The target was a 2Fe-2S iron-sulfur cluster binding domain-containing protein from Eubacteriales.

Target sequence: MNDYRITDGATGEAFLCHSDENLLAAMRRSGKGPIKTGCFGGGCGVCKVRISDGRYHVFKKMSRAHISPEEEEQSIVLACCVKPLSNITLIKA

Starting nanobody, numbered sequentially along the chain: QVQLQESGGGLVQPGGSLRLSCAASGRISRLTAVSWFRQAPGKEREFVAVALWNADDAFYADSVQGRFTVSRDDAKNTVYLQMNSLKPEDTAVYYCAINLKGPDGVVDSYWGQGTQVTVSA

All structures and binding outcomes here were computed by a prediction model, not measured.

## Mutant 1: V50M/W53L/G105H

Against the starting baseline, V50M/W53L/G105H likely lost heavily on binding. In the binder's CDR2, Val50 had rested against target Arg50 and Trp53 against target Gln74, while Gly105 in CDR3 had no steady partner. The mutant could not be placed reliably on the target, and the three mutations can't be judged separately.

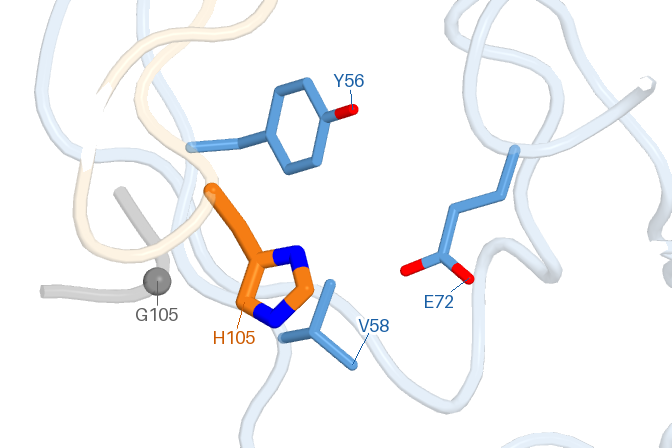
G105H near target Tyr56, Val58 and Glu72, with the old residue in gray, the new side chain in orange and the target in blue. In every panel, a dashed line is a polar contact in that particular model; a bond that most other predictions lack is treated as absent in the text.

## Mutant 2: L31I/G105S

L31I/G105S was predicted to bind far more weakly than the baseline. Leu31 in CDR1 had leaned on target Glu70, and the mutant had no trustworthy binding position. Isoleucine branches closer to the backbone, and serine restricts a loop more than glycine does, so either could have disturbed the fit.

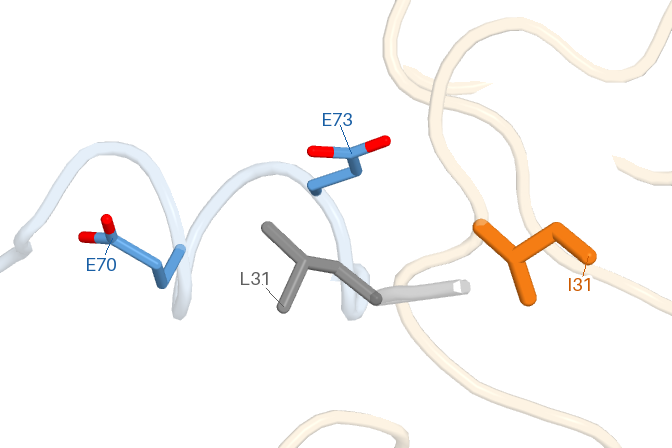
L31I overlaid on the baseline pose, beside target Glu70 and Glu73.

## Mutant 3: K101R/D108T

For K101R/D108T, the prediction came back worse than the baseline. Both CDR3 residues had formed salt bridges, Lys101 with target Glu72 and Asp108 with target Arg55. Arginine keeps the positive charge while threonine drops the negative one, which made D108T the likelier culprit, though the new contacts were too uncertain to check.

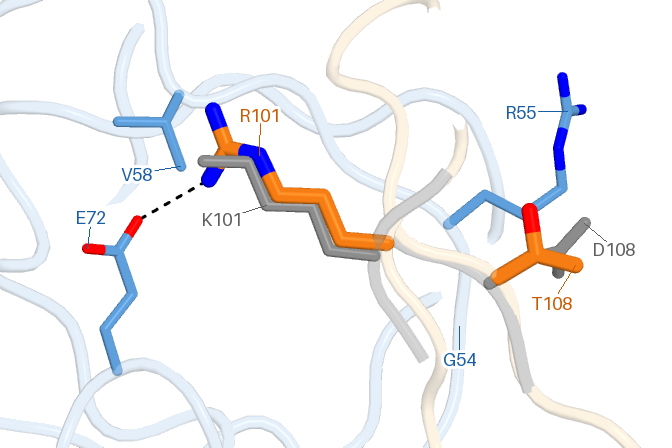
K101R and D108T with target Gly54, Arg55, Val58 and Glu72.

## Mutant 4: N99S/D108W

The complex bearing N99S/D108W was modelled as much looser than the baseline's. Asn99 in CDR3 had hydrogen-bonded to target Ser75 and the backbone of target Ile51. Serine may have been too short to fill that site, and tryptophan could not replace binder Asp108's salt bridge to target Arg55. No dependable structure emerged to distinguish these explanations.

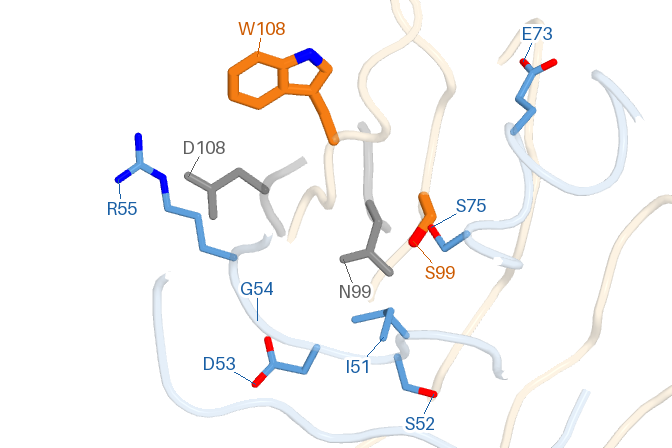
N99S and D108W overlaid on the baseline pose, near target Ile51, Arg55 and Ser75.

## Mutant 5: S109T

S109T was predicted to make the nanobody a better binder, and it became the new baseline. Ser109 in CDR3 had hydrogen-bonded to target Asp53 and the backbone of target Gly54. Threonine kept the Gly54 bond and traded the other for close contact with Asp53. Its extra methyl group plausibly improved the fit while leaving a hydroxyl available.

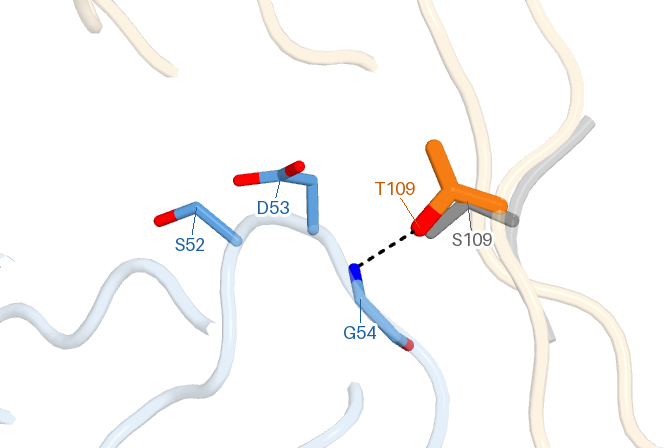
S109T beside target Ser52, Asp53 and Gly54.

## Mutant 6: L31I/L52S/D108S

Checked in silico, L31I/L52S/D108S looked like a major downgrade. Binder Leu31 had lain against target Glu70 and Glu73, Leu52 in CDR2 against target Arg50, and binder Asp108 had paired with target Arg55. The mutant's placement was unreliable, but reshaping one leucine, shrinking another and removing a charge put contacts in all three CDRs at risk.

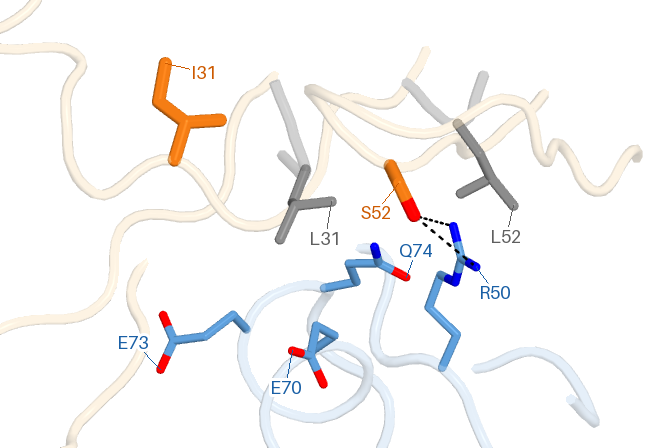
L31I and L52S with target Arg50, Glu70, Glu73 and Gln74.

## Mutant 7: L31I

Against the baseline, L31I alone likely lost on binding by a wide margin. Leucine had fitted against the target's helical Glu70 and Glu73, whereas isoleucine gave no convincing bound arrangement. The two are isomers, so shape was the probable issue. This mutation could have been enough to sink mutants 2 and 6, leaving its companions there unjudged.

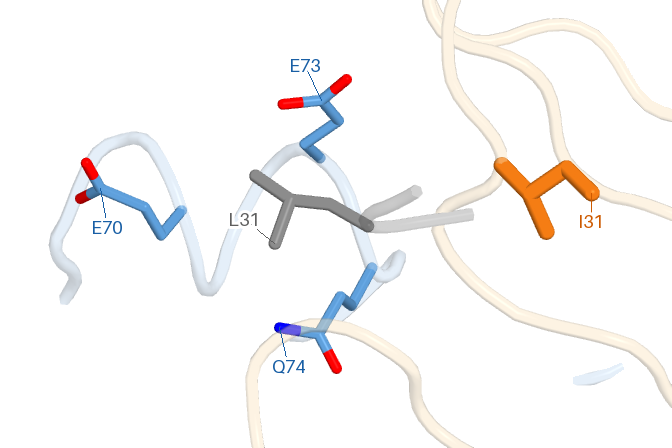
L31I overlaid on the baseline pose, with target Glu70, Glu73 and Gln74.

## Mutant 8: L52S/N54Q

L52S/N54Q and the baseline were about equivalent in predicted binding, so the baseline stayed. In CDR2, Leu52's contact with target Arg50 gave way to a serine that only grazed target Gln74, and neither Asn54 nor Gln54 had a steady partner. Binder Val50 gained contact with target Arg50, and binder Ala33 with target Gln74, which may have compensated.

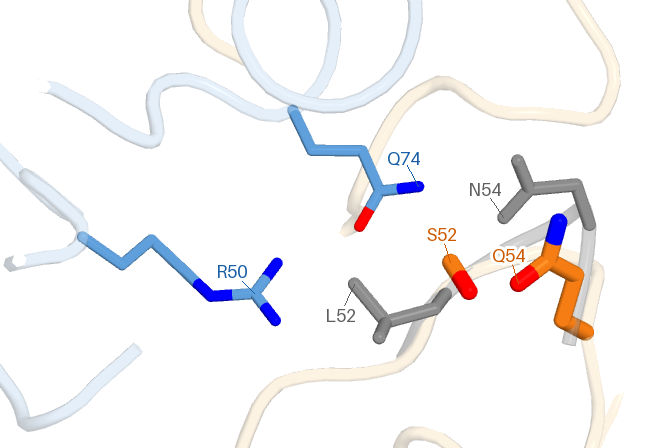
L52S and N54Q with target Arg50 and Gln74.

## Mutant 9: L31H/K101Y

For L31H/K101Y, the computed result was far worse than the baseline. Histidine put a polar ring where binder Leu31 had met target Glu70 and Glu73, and tyrosine removed the charge of binder Lys101, by then only brushing target Glu72. The new contacts could not be established. Position 31 had already proved sensitive, but tyrosine may have contributed.

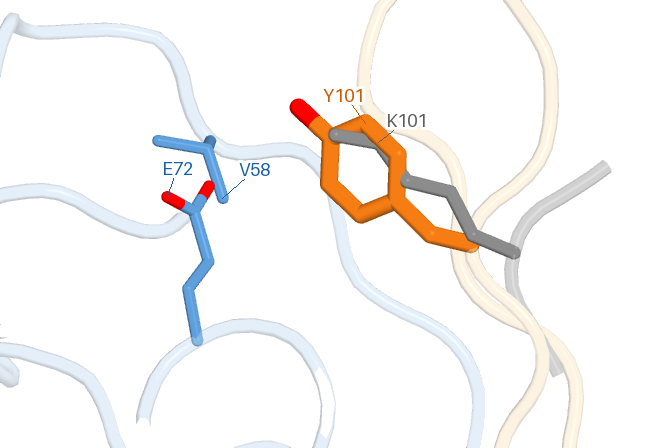
K101Y near target Val58 and Glu72.

## Mutant 10: N99E/V107A

With N99E/V107A, the complex was expected to be much looser than the baseline's. Glutamate lacks the hydrogen-bond donor of binder Asn99 and would bring negative charge near target Asp53. Alanine could in principle keep binder Val107's backbone bond to target Tyr56, but offers that residue less surface. Both explanations remained tentative without a reliable model of the complex.

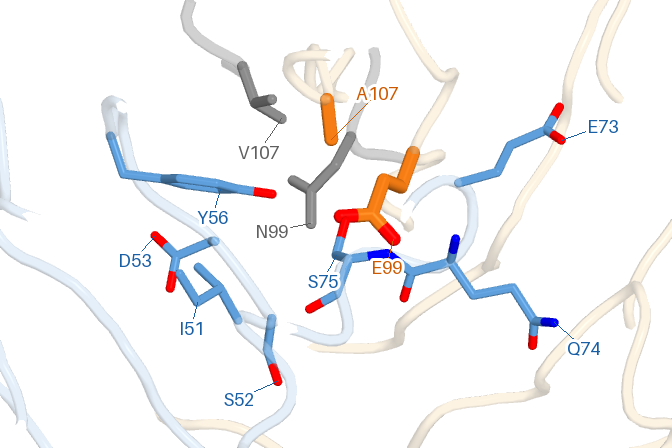
N99E and V107A overlaid on the baseline pose, near target Ile51, Asp53, Tyr56 and Ser75.

## Mutant 11: S29K/L52A

S29K/L52A was predicted to leave binding about unchanged and was not kept. In CDR1, Lys29 gave up serine's hydrogen bond to target Glu73, and Leu31 also lost touch with that glutamate. Binder Ala52 only skimmed target Arg50 and Gln74, but binder Val50 and Ala33 again picked up those residues. A large side chain at 52 appeared dispensable.

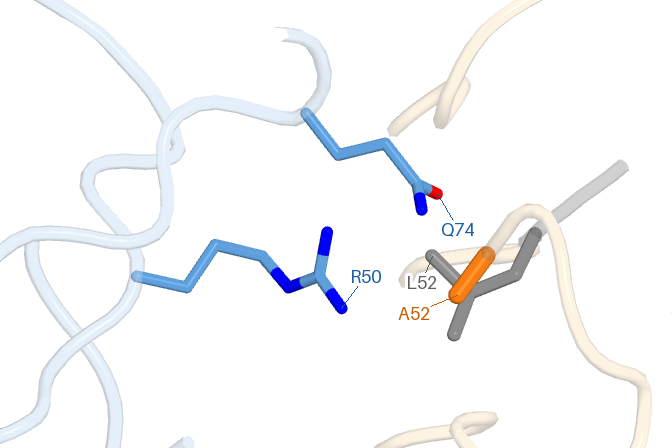
L52A beside target Arg50 and Gln74.

## Mutant 12: F59W/D108Q/T109Y

In silico, F59W/D108Q/T109Y looked like a steep downgrade. Phe59 in CDR2 had covered target Ala10, Ile91 and Lys92, while binder Asp108 and Thr109 held the target's Asp53 to Arg55 stretch. Larger aromatics may have crowded these sites, and glutamine removed the charge facing Arg55. The mutant's position was too uncertain to single out a cause.

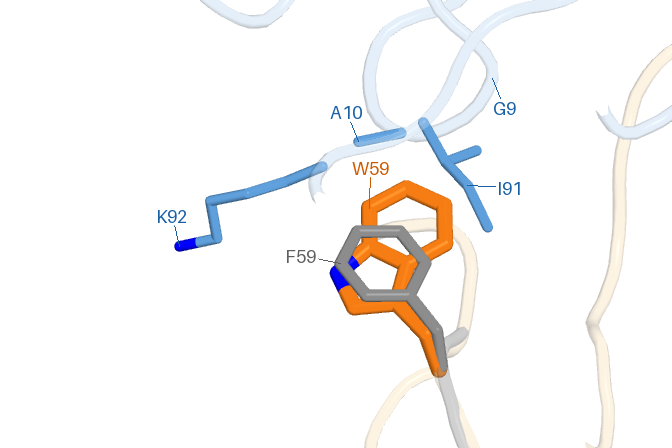
F59W overlaid on the baseline pose, with target Gly9, Ala10, Ile91 and Lys92.

## Mutant 13: V106P

Against the baseline, V106P likely lost badly on binding. Val106 in CDR3 had touched target Leu85, and the proline version found no well-defined seat. Because proline constrains the backbone, it may have distorted the segment where neighbouring binder Val107 hydrogen-bonded to target Tyr56.

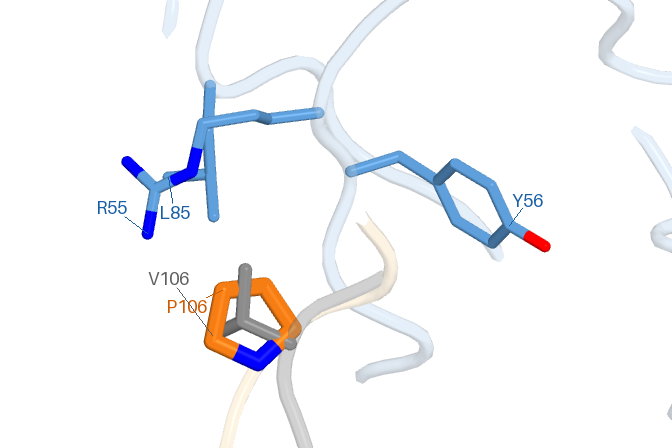
V106P near target Arg55, Tyr56 and Leu85.

## Mutant 14: T109D

T109D came out far weaker than the baseline in predicted binding. Binder Thr109 had sat against target Asp53 and bonded to the backbone of target Gly54. Aspartate's contacts were unresolved, but repulsion from Asp53 would explain why neutral serine and threonine both fared better here.

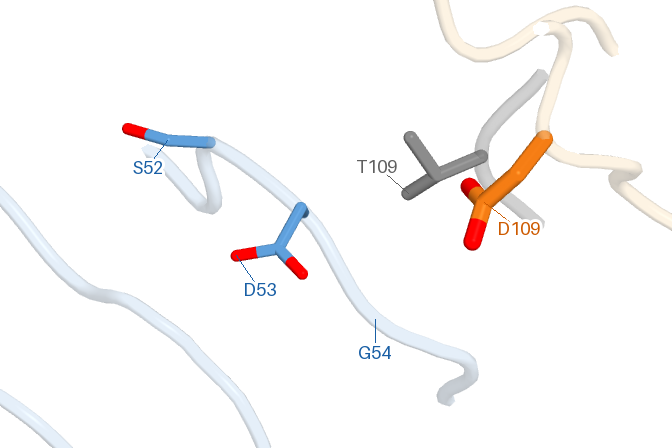
T109D overlaid on the baseline pose, beside target Ser52, Asp53 and Gly54.

## Mutant 15: N99L/K101R

For N99L/K101R, the prediction came back far better than the baseline, and both mutations were carried forward. Binder Leu99 exchanged asparagine's hydrogen bonds for a snug fit along target Ile51, Ser52 and Asp53. Binder Arg101 lay against target Glu72, which lysine had hardly reached, and formed a salt bridge with target Glu73.

More of CDR3 engaged too: Asp104 gained a backbone hydrogen bond with target His57, Gly105 paired backbones with target Val58, and Val106 reached target Arg55. Framework Glu44 lost its salt bridge to target Arg5.

Leucine may have filled its site better than serine could, without the cost of burying an amide or a glutamate. Neither mutation was tested alone, however, so the credit belongs to the pair.

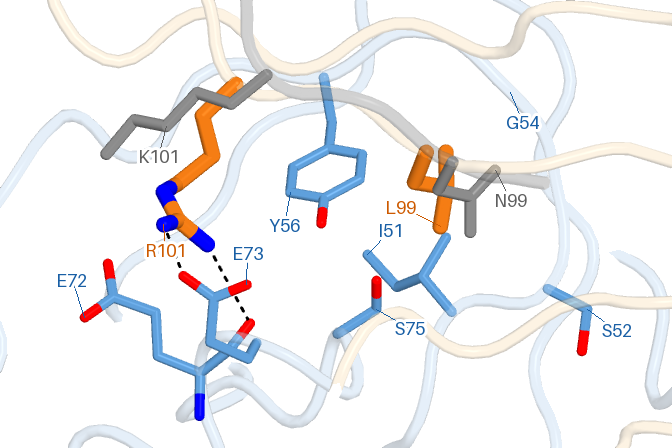
N99L and K101R with target Ile51, Ser52, Glu72 and Glu73.

## Mutant 16: R30S/L52S/D57N

The complex bearing R30S/L52S/D57N was modelled as tighter, and this mutant became the baseline. Binder Ser52 traded leucine's contact with target Arg50 for a hydrogen bond to target Gln74. Binder Asn57 also bonded to Gln74 and made a backbone hydrogen bond with Arg50, where aspartate had had no steady partner.

In CDR1, position 30 made no lasting contact before or after, but Ser29 bonded to target Glu73, Leu31 reached target Gln74, and Ser35 bonded to the backbone of target Ser52. L52S had been part of a tie in mutant 8, so it may have needed Asn57's help, though R30S could also have mattered.

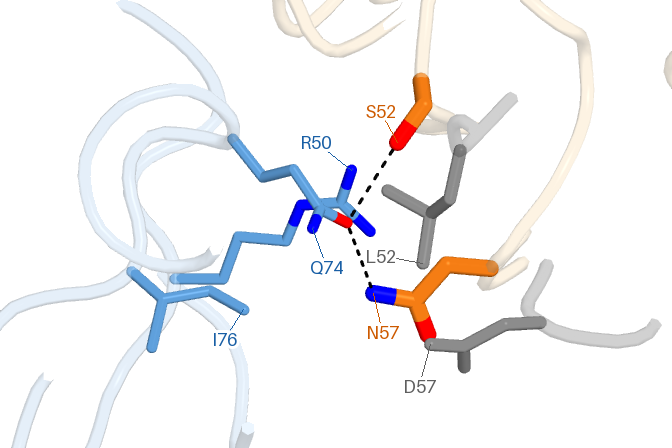
L52S and D57N with target Arg50, Gln74 and Ile76.

## Mutant 17: S29W/A51Q

Against the baseline, S29W/A51Q was predicted to leave a much poorer binder. Binder Ser29's hydrogen bond to target Glu73 disappeared, as did the backbone bond between Ala51 in CDR2 and target Arg50, and neither replacement found a steady partner. Binder Leu31 also came away from target Glu70, Glu73 and Gln74. Mutant 11 had tolerated losing the Ser29 bond, so the losses at 31 and 51 probably mattered more.

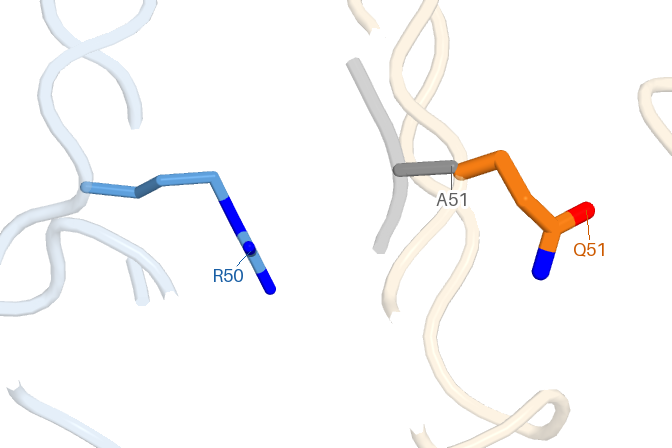
A51Q near target Arg50.

## Mutant 18: S35L/R101Y

Checked computationally, S35L/R101Y looked like a large downgrade. Binder Ser35 had nestled against target Ser52 and bonded to its backbone, a role poorly suited to a bulkier side chain with no hydroxyl. Tyrosine could not supply binder Arg101's salt bridge, which in this baseline went to target Glu72. With no credible bound structure, either or both could have been responsible.

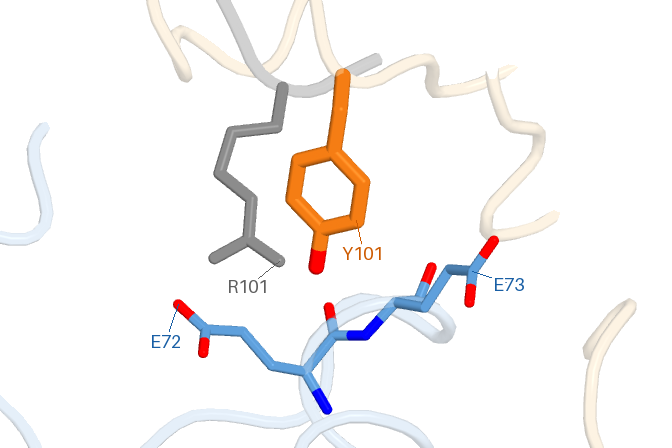
R101Y overlaid on the baseline pose, beside target Glu72 and Glu73.

## What the predictions favored

The best design was mutant 16, carrying R30S/L52S/D57N/N99L/K101R/S109T. It was predicted to bind far better than the start, with a confidently modelled interface.

Final sequence: QVQLQESGGGLVQPGGSLRLSCAASGRISSLTAVSWFRQAPGKEREFVAVASWNADNAFYADSVQGRFTVSRDDAKNTVYLQMNSLKPEDTAVYYCAILLRGPDGVVDTYWGQGTQVTVSA

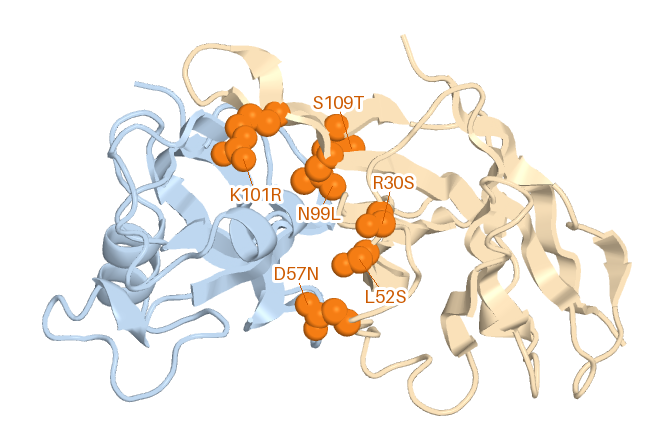
The whole final complex, with the target pale blue, the binder pale orange and side chains that differ from the start as orange spheres.

The predictions favored a CDR3 running along target Ile51 to Val58, secured by backbone hydrogen bonds. The preferred binder side chains were leucine at 99 together with arginine at 101, the latter facing the target's acidic Glu72 and Glu73, and a small neutral threonine at 109. Binder Asp108 opposite target Arg55 looked worth keeping, although it was only ever replaced alongside other mutations.

Elsewhere, the models preferred binder Leu31 against the target helix, a small polar residue at 35, and neutral hydrogen-bonding groups at 52 and 57 facing target Gln74. Binder Phe37, Phe47, Phe59 and Trp111 provided an aromatic surface over target Ala10, Ser52, Asp53, Thr89 and Ile91, but none was tested individually.

The clearest things to avoid in the binder were isoleucine at 31, proline at 106 and aspartate at 109, each of which sharply reduced predicted binding alone. Extra bulk at 35, 51 or 59 and tyrosine at 101 were also suspect, on the weaker evidence of combined mutations.